Interviewer: An exposed backbone edge needs hydrogen-bond partners, while the greasy side chains beside it need cover from water. How does a 63-residue minibinder supply both to this DUF2808 domain-containing protein from Geminocystaceae?

The target is MKKFILTGLVSGMILSSLSPNILAANVHSGSHPSASQIQNATHHFSYDVIGKFPLESLIIQLPQGLTINDVEIVMSNGNKINSQTSISDNKAIVNLGENIKPNTRIYISLRGVKTNGKPHTWQYRLSGKFAGINQEIPLGLTQVRTYY

The starting binder is SEKFDERKRILEENYKGYIIDAYSSQNDDGDLLVYWIFRTKDGKKIKITYNLYEDTYTVEELQ

Folding the sequences together gives this model.
């Protein structure tokens, strides 16, 4: 046997390709693409908080050629979540004033979006930090397309 | 977190590759699943599904 069994450490190999587990998409693009020439646009998307621990912070990797002024987080019930946002050239770090429990959809608005004004597909990569987990957990990718 | 990083590093070493994509979802039990897509030196794509709570993983070669 030339293939090795990937056990990953002492935990043993678990192969579950026939598992009944259902994998759900949890980062969703917004429904309203903005016009490329509008300065100070708002880009929207949402995230369904998954897993067993509350979400403490959200990290949004910004695409090249795009800047934002702020990030606003609203829960599915319409309540705005207090947050502290730190924005650099390539990412926004959003520290949530309250932890967001699993099975909660949050709506994310990136405000004050500036681009070169040309049509483009803007990709945002999301990561999160959860209570009790020290690592940034990759959440997924979403896109906002802008048109003339 | 230490196990998460260690698993990732060992998988990178075992497959002689690097991560080209990563995302998450959950299973029916509410477990957080992390997906890593590696590209190996010989050009293959390997998908690793890691269950954060069970500290288990599965391996799938992509076309």
């Amino acid at each position: 046997m030339k293939k090795f069994i990937l056990t990953g450490l002492v935990s043993g190999m678990i192969l579950s390709s026939l598992s009944p587990n259902i994998l759900a998409a949890n980062v969703h693009s917004g429904s309203h693409p903005s016009a490329s020439q509008i300065q100070n646009a708002t880009h929207h998307f949402s995230y369904d908080v998954i897993g067993k621990f509350p979400l403490e912070s959200l990290i949004i990797q910004l695409p090249q050629g795009l800047t934002i002024n702020d990030v606003e987080i609203v829960m599915s019930n319409g309540n705005k979540i207090n947050s502290q946002t730190s924005i650099s050239d390539n990412k926004a770090i959003v520290n949530l004033g309250e932890n967001i429990k699993p099975n909660t959809r949050i709506y994310i608005s990136l405000r004050g979006v500036k681009t070169n004004g040309k049509p483009h597909t803007w990709q945002y990569r999301l990561s999160g930090k959860f209570a009790g987990i020290n690592q940034e957990i990759p959440l997924g990718l979403t896109q906002v397309r802008t048109y003339y | 977190s230490e196990k998460f990083d260690e698993r990732k590093r060992i998988l990178e070493e075992n497959y002689k590759g690097y991560i080209i994509d990563a995302y998450s979802s959950q299973n029916d039990d509410g477990d957080l699943l992390v997906y890593w897509i590696f590209r190996t030196k010989d050009g293959k794509k390997i998908k690793i599904t890691y269950n954060l709570y069970e500290d288990t993983y599965t391996v799938e070669e992509l076309q």

Designer: Its first strand pairs with the target's Pro138 and Leu139, flanked by hydrophobic packing and salt bridges. Every structure and outcome here is computed, and none comes from an assay.

Interviewer: The first candidate puts leucine in place of the binder's Asn14, which has no steady contact, and tyrosine in place of Ser24, which hydrogen-bonds to the target's Asn26, Pro138 and Leu139. Your verdict?

Designer: Very unfavourable; predicted binding drops sharply. No reliable pose emerges. Tyrosine may be too bulky where the backbones meet.

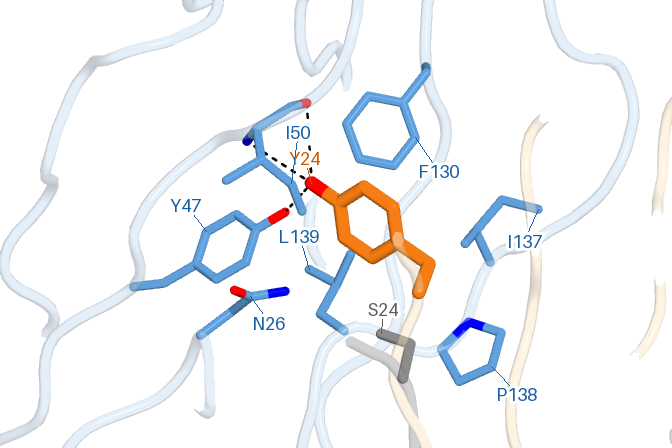
Tyrosine in place of Ser24 near the target's Asn26, Pro138 and Leu139, with the old side chain gray, the new orange and target residues blue. Each close-up shows one of several predicted models, with close polar atoms joined by dashes; the text goes by what most predictions agree on, which may be fewer bonds.

Interviewer: Next come aspartate in place of Asn14, histidine in place of Tyr23, arginine in place of Gly30 and alanine in place of Val59. Tyr23 and Gly30 only graze the target; Val59 rests on its Leu6. Is binding raised, lowered or preserved?

Designer: Greatly lowered, by prediction. Without a trustworthy pose, the cause stays unclear.

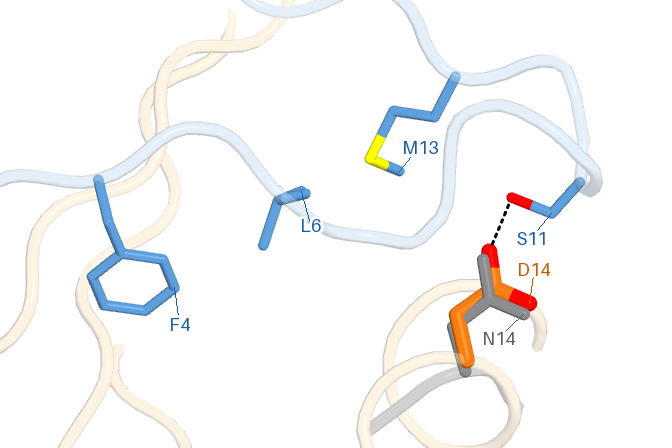
Aspartate in place of Asn14, with the target's Phe4, Leu6 and Met13.

Interviewer: Take tyrosine in place of helix residue Phe4, against the target's Gln135, and serine in place of Ala22, which contacts its Arg125 and Pro138. Where does this stand?

Designer: Ahead in predicted binding, so it becomes the current lead. Both positions keep their contacts, while the pose shifts and Ser24 loses its bond to the target's Asn26. The contacts don't explain the gain.

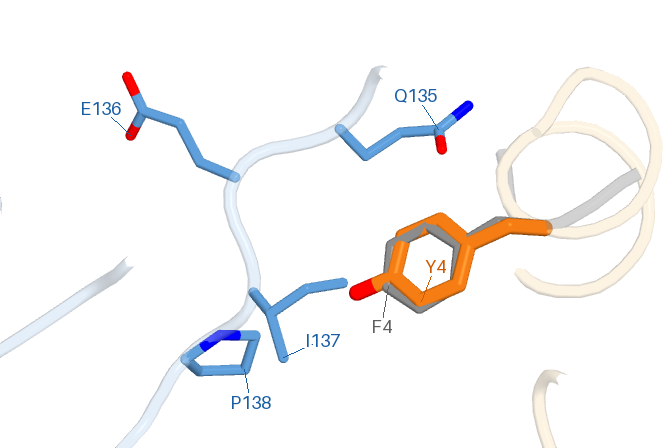
Tyrosine in place of Phe4, beside the target's Gln135 and Ile137.

Interviewer: Ser1 touches the target's Asn134 and Gln135, and loop residue Leu52 covers its Ile133. With glutamate in place of each, how does the binder compare?

Designer: It is predicted to bind far worse. Glu1 keeps only a backbone bond to the target's Asn134, and Glu52 lies against its Ile133 and Ile137. A charge on that greasy surface is probably costly.

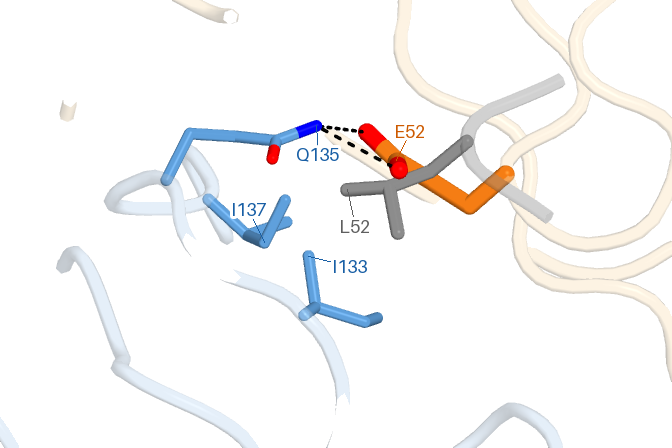
Glutamate in place of Leu52, near the target's Ile133 and Ile137.

Interviewer: Evaluate glutamine in place of both Leu52 and Leu32, a second-strand residue against the target's Ile50 and Ile137.

Designer: It probably falls far short of the current lead. Gln32 meets the target's Ile50 and Phe130, while Gln52 hardly reaches its isoleucines. Polar amides likely make poor covers here, even without charge.

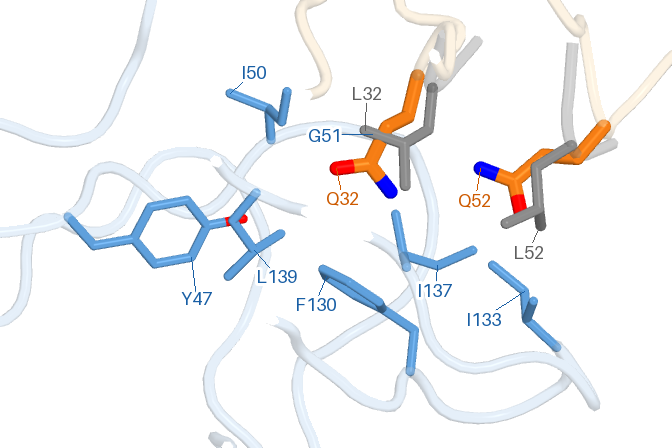
Glutamine in place of Leu32 and Leu52, near the target's Ile50, Phe130, Ile133 and Ile137.

Interviewer: On the first strand, Tyr23 now rests on the target's Ala24, and Ser25 brushes its Asn26 and Ile50. What do valine in place of Tyr23 and phenylalanine in place of Ser25 do to affinity?

Designer: Predicted affinity falls steeply. Both keep the same partners, so the added ring seems to buy nothing. Leu52 slides from the target's Ile133 to Ile137, but no clear cause appears.

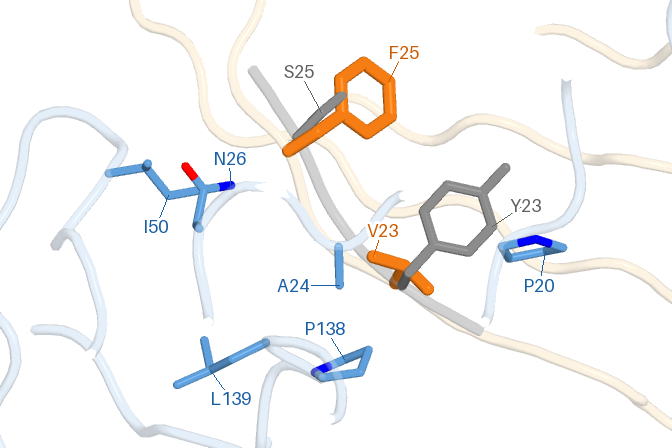
Valine in place of Tyr23 and phenylalanine in place of Ser25, near the target's Ala24, Asn26 and Ile50.

Interviewer: Your verdict on tryptophan in place of that same Tyr23, with lysine in place of the noncontacting Asn14?

Designer: Favourable; predicted binding rises, making this the current lead. Trp23 lies on the target's Leu23, Leu32 adds its Phe130, and Leu52 adds its Ile137. Fuller hydrophobic cover may help, although Lys14, still without steady contact, could contribute.

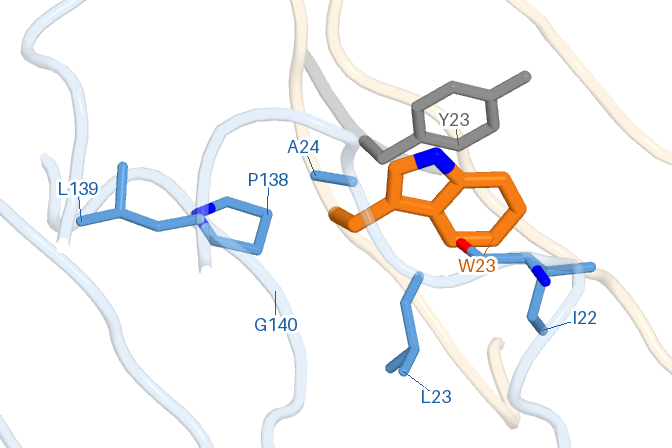
Tryptophan in place of Tyr23, near the target's Leu23 and Ala24.

Interviewer: Now try arginine in place of Asp5, asparagine in place of Asp29, lysine in place of Leu32 and alanine in place of Leu52. Asp5 bonds to the target's Gln135, Asp29 skims its Lys52, and the leucines cover its hydrophobic patch. Does binding rise, fall or hold?

Designer: It falls heavily in the prediction, with no dependable pose. Charging one leucine position and trimming the other plausibly ruins that cover.

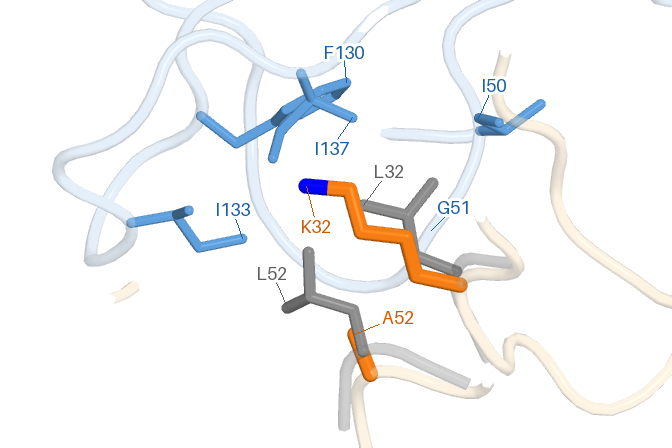
Lysine in place of Leu32 and alanine in place of Leu52, near the target's Ile50, Phe130, Ile133 and Ile137.

Interviewer: Where do we stand with glutamine in place of Arg7, which lacks steady contact, and tyrosine in place of Trp23, on the target's Leu23?

Designer: Behind the current lead, as modelled. Gln7 grazes the target's Leu6, Tyr23 no longer rests on its Leu23, and Tyr4 loses its Ile137. The smaller ring may lack reach.

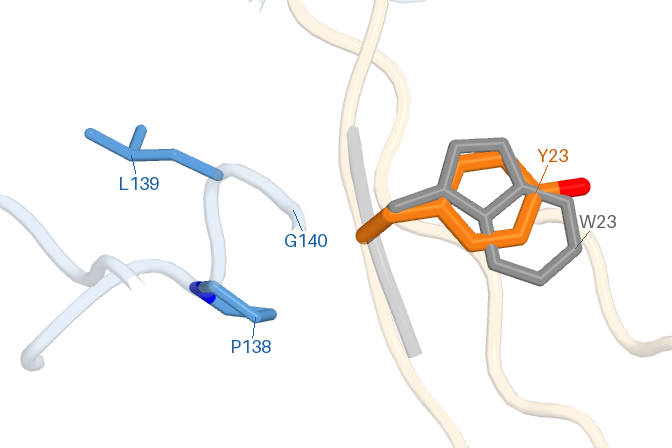
Tyrosine in place of Trp23, near the target's Pro138, Leu139 and Gly140.

Interviewer: How does phenylalanine in place of Trp23 compare, alongside glutamine in place of Ser22, which sits against the target's Pro138?

Designer: It is expected to bind worse. Gln22 keeps that contact, but Phe23 misses the target's Leu23 and Leu32 loses its Phe130. Ring size may again matter.

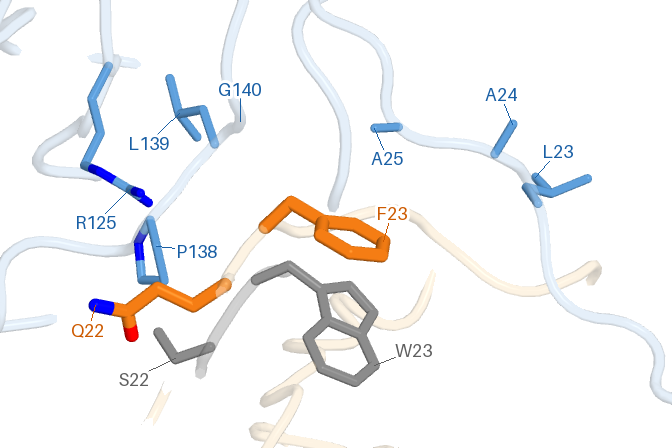
Phenylalanine in place of Trp23 and glutamine in place of Ser22, near the target's Leu23, Arg125 and Pro138.

Interviewer: Evaluate arginine in place of Tyr4, against the target's Gln135 and Ile137, with phenylalanine in place of Leu32, against its Ile50, Phe130 and Ile137.

Designer: It probably underperforms badly, and no convincing pose forms. Position 32 may need leucine's shape as well as its greasiness, though Arg4 could be responsible.

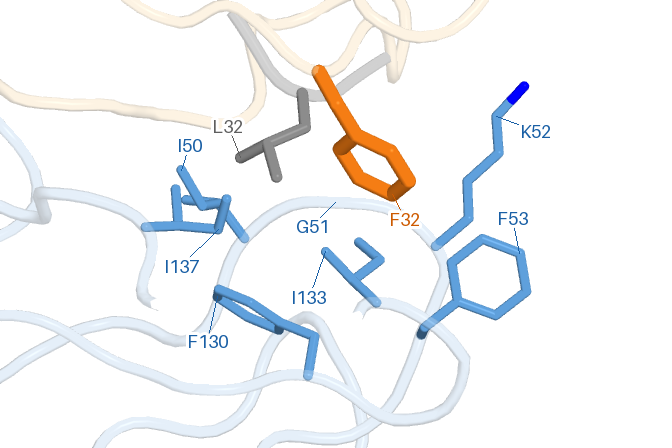
Phenylalanine in place of Leu32, among the target's Ile50, Phe130 and Ile137.

Interviewer: Consider tyrosine in place of both Arg7 and Ile10, glutamate in place of Asp28, and alanine in place of Ser22. Only Ser22 has a steady partner, the target's Pro138. What happens to affinity?

Designer: Predicted affinity rises, and all four carry into the current lead. Ala22 keeps the proline contact and the others gain no steady ones, so any benefit may be indirect.

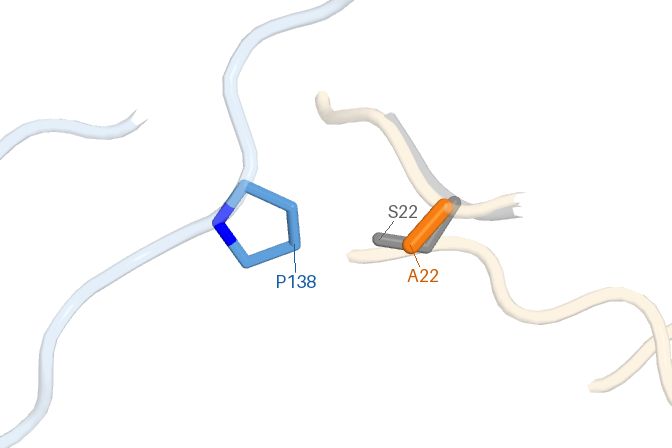
Alanine in place of Ser22, beside the target's Pro138.

Interviewer: Your verdict on serine in place of both Asp5 and Tyr15, leucine in place of Tyr57, and glutamine in place of Thr58? Asp5 bonds to the target's Gln135, Thr58 brushes its Leu6, and neither tyrosine has steady contact.

Designer: Strongly unfavourable for predicted binding. Ser5 keeps the bond, but Leu32 loses the target's Phe130. The tyrosines may have been supporting the binder's own fold.

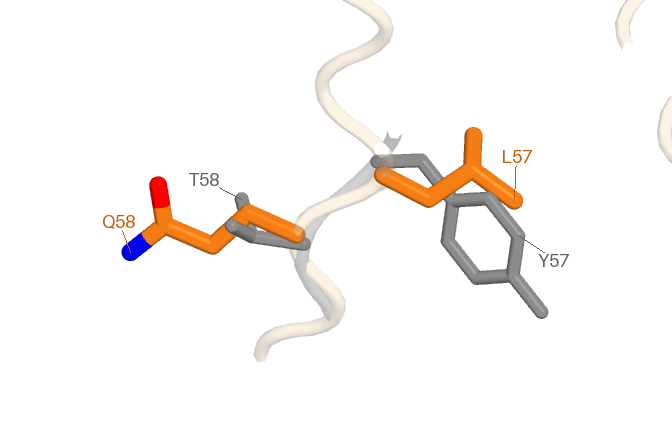
Leucine in place of Tyr57 and glutamine in place of Thr58, with no target residue close enough to draw.

Interviewer: On the fourth strand, Asp55 has no steady partner and Val59 now skims the target's Phe4 and Ile5. Do threonine in place of Asp55 and leucine in place of Val59 raise, lower or preserve binding?

Designer: They lower it sharply in the model. Neither holds a contact, and Tyr53 loses the target's Lys52 and Phe53, suggesting a disturbed loop.

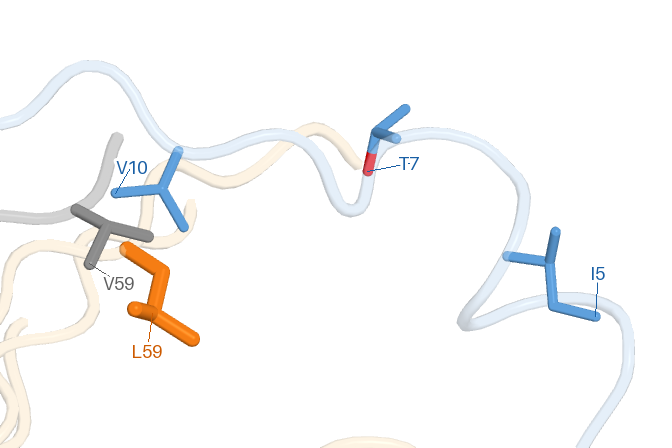
Leucine in place of Val59, with the target's Ile5, Thr7 and Val10.

Interviewer: Where does the binder stand with histidine in place of Tyr4, on the target's Gln135, and glutamine in place of the noncontacting loop residue Glu28?

Designer: Far behind, by prediction. Both new residues only graze the target; Ser24 loses its backbone bond to the target's Leu139, and Leu32 loses its Phe130. A larger ring at position 4 may steady the pose.

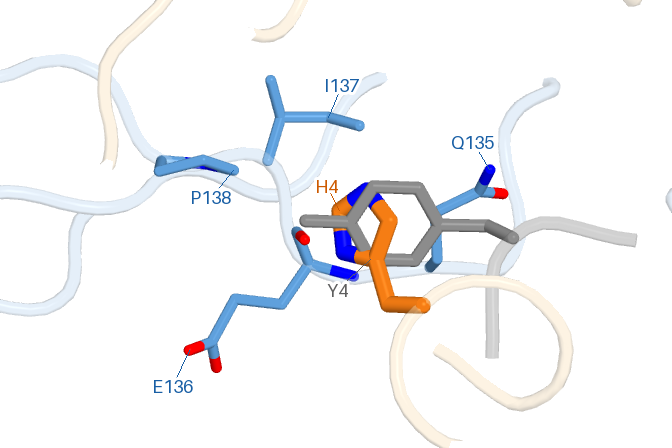
Histidine in place of Tyr4, near the target's Gln135, Glu136 and Pro138.

Interviewer: Ser24 pairs with the target's Pro138 and Leu139, and Glu61 brushes its Lys3. How does valine in place of Ser24 compare, with aspartate in place of Glu61?

Designer: Computed binding is far worse. Asp61 has no steady partner. Val24 gains packing, including the target's Ile50 and Ile137, yet loses the backbone bond to its Leu139 and the hydroxyl bond to its Pro138. Extra packing apparently cannot replace those bonds.

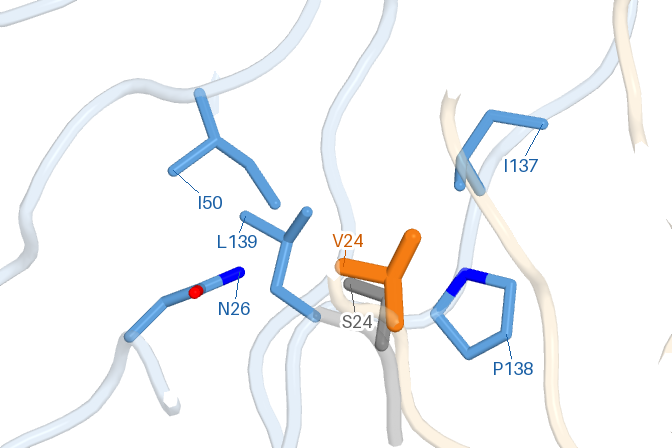
Valine in place of Ser24, near the target's Ile50, Ile137, Pro138 and Leu139.

Interviewer: Evaluate valine in place of Tyr7, asparagine in place of Lys14, tyrosine in place of Trp23 and isoleucine in place of Val59. The first two lack steady contacts; the others now touch the target only lightly.

Designer: It probably trails by a wide margin. Ile59 reaches the target's Leu6 and Met13, but Tyr53 again loses its Lys52 and Phe53, which may outweigh that.

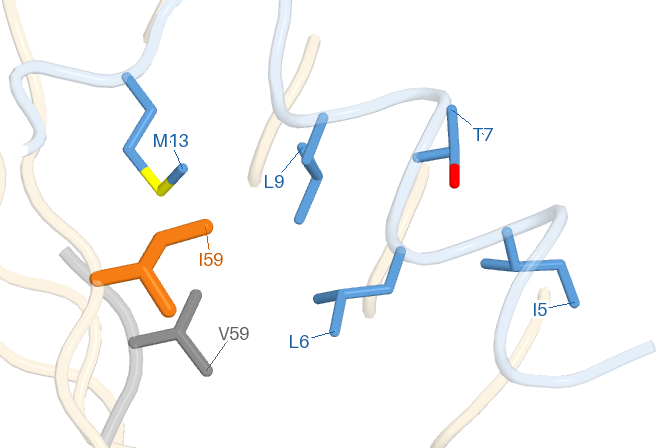
Isoleucine in place of Val59, near the target's Leu6 and Met13.

Interviewer: Which design comes out best?

Designer: The one carrying Tyr4, Tyr7, Tyr10, Lys14, Trp23 and Glu28, with Ala22 restored. It is predicted to bind far better than the start, with a confidently modelled interface.

Its sequence is SEKYDEYKRYLEEKYKGYIIDAWSSQNEDGDLLVYWIFRTKDGKKIKITYNLYEDTYTVEELQ

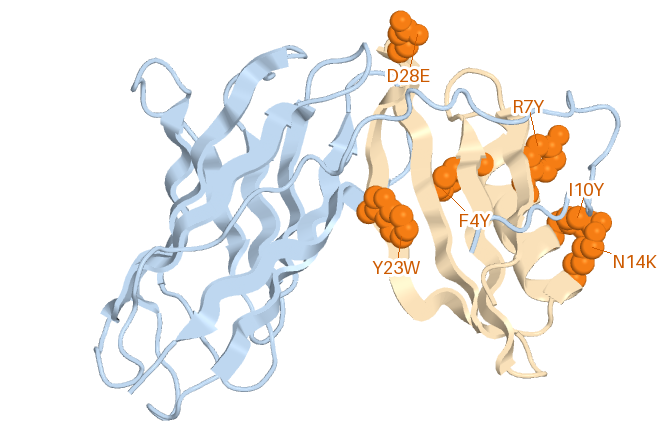
The final complex, with the target pale blue, the binder pale orange and side chains differing from the start as orange spheres.

Interviewer: So what does this target want?

Designer: The predictions favour small, hydrogen-bonding Ser24 at the target's Pro138 and Leu139, with Leu32 and Leu52 covering its Ile50, Phe130 and Ile137. Around these, Tyr4 meets the target's Gln135, Gln26 its Ile50 and Gly51, and Tyr53 its Lys52 and Phe53. Acidic Asp21 and Asp31 pair with its Arg125 and Lys52. Tryptophan is preferred at binder position 23, though its contact varies with the pose.

They disfavour larger side chains at 24, polar or charged replacements for either leucine, arginine or histidine at 4, and changes at Val59. Since substitutions always come in groups, each preference remains an inference.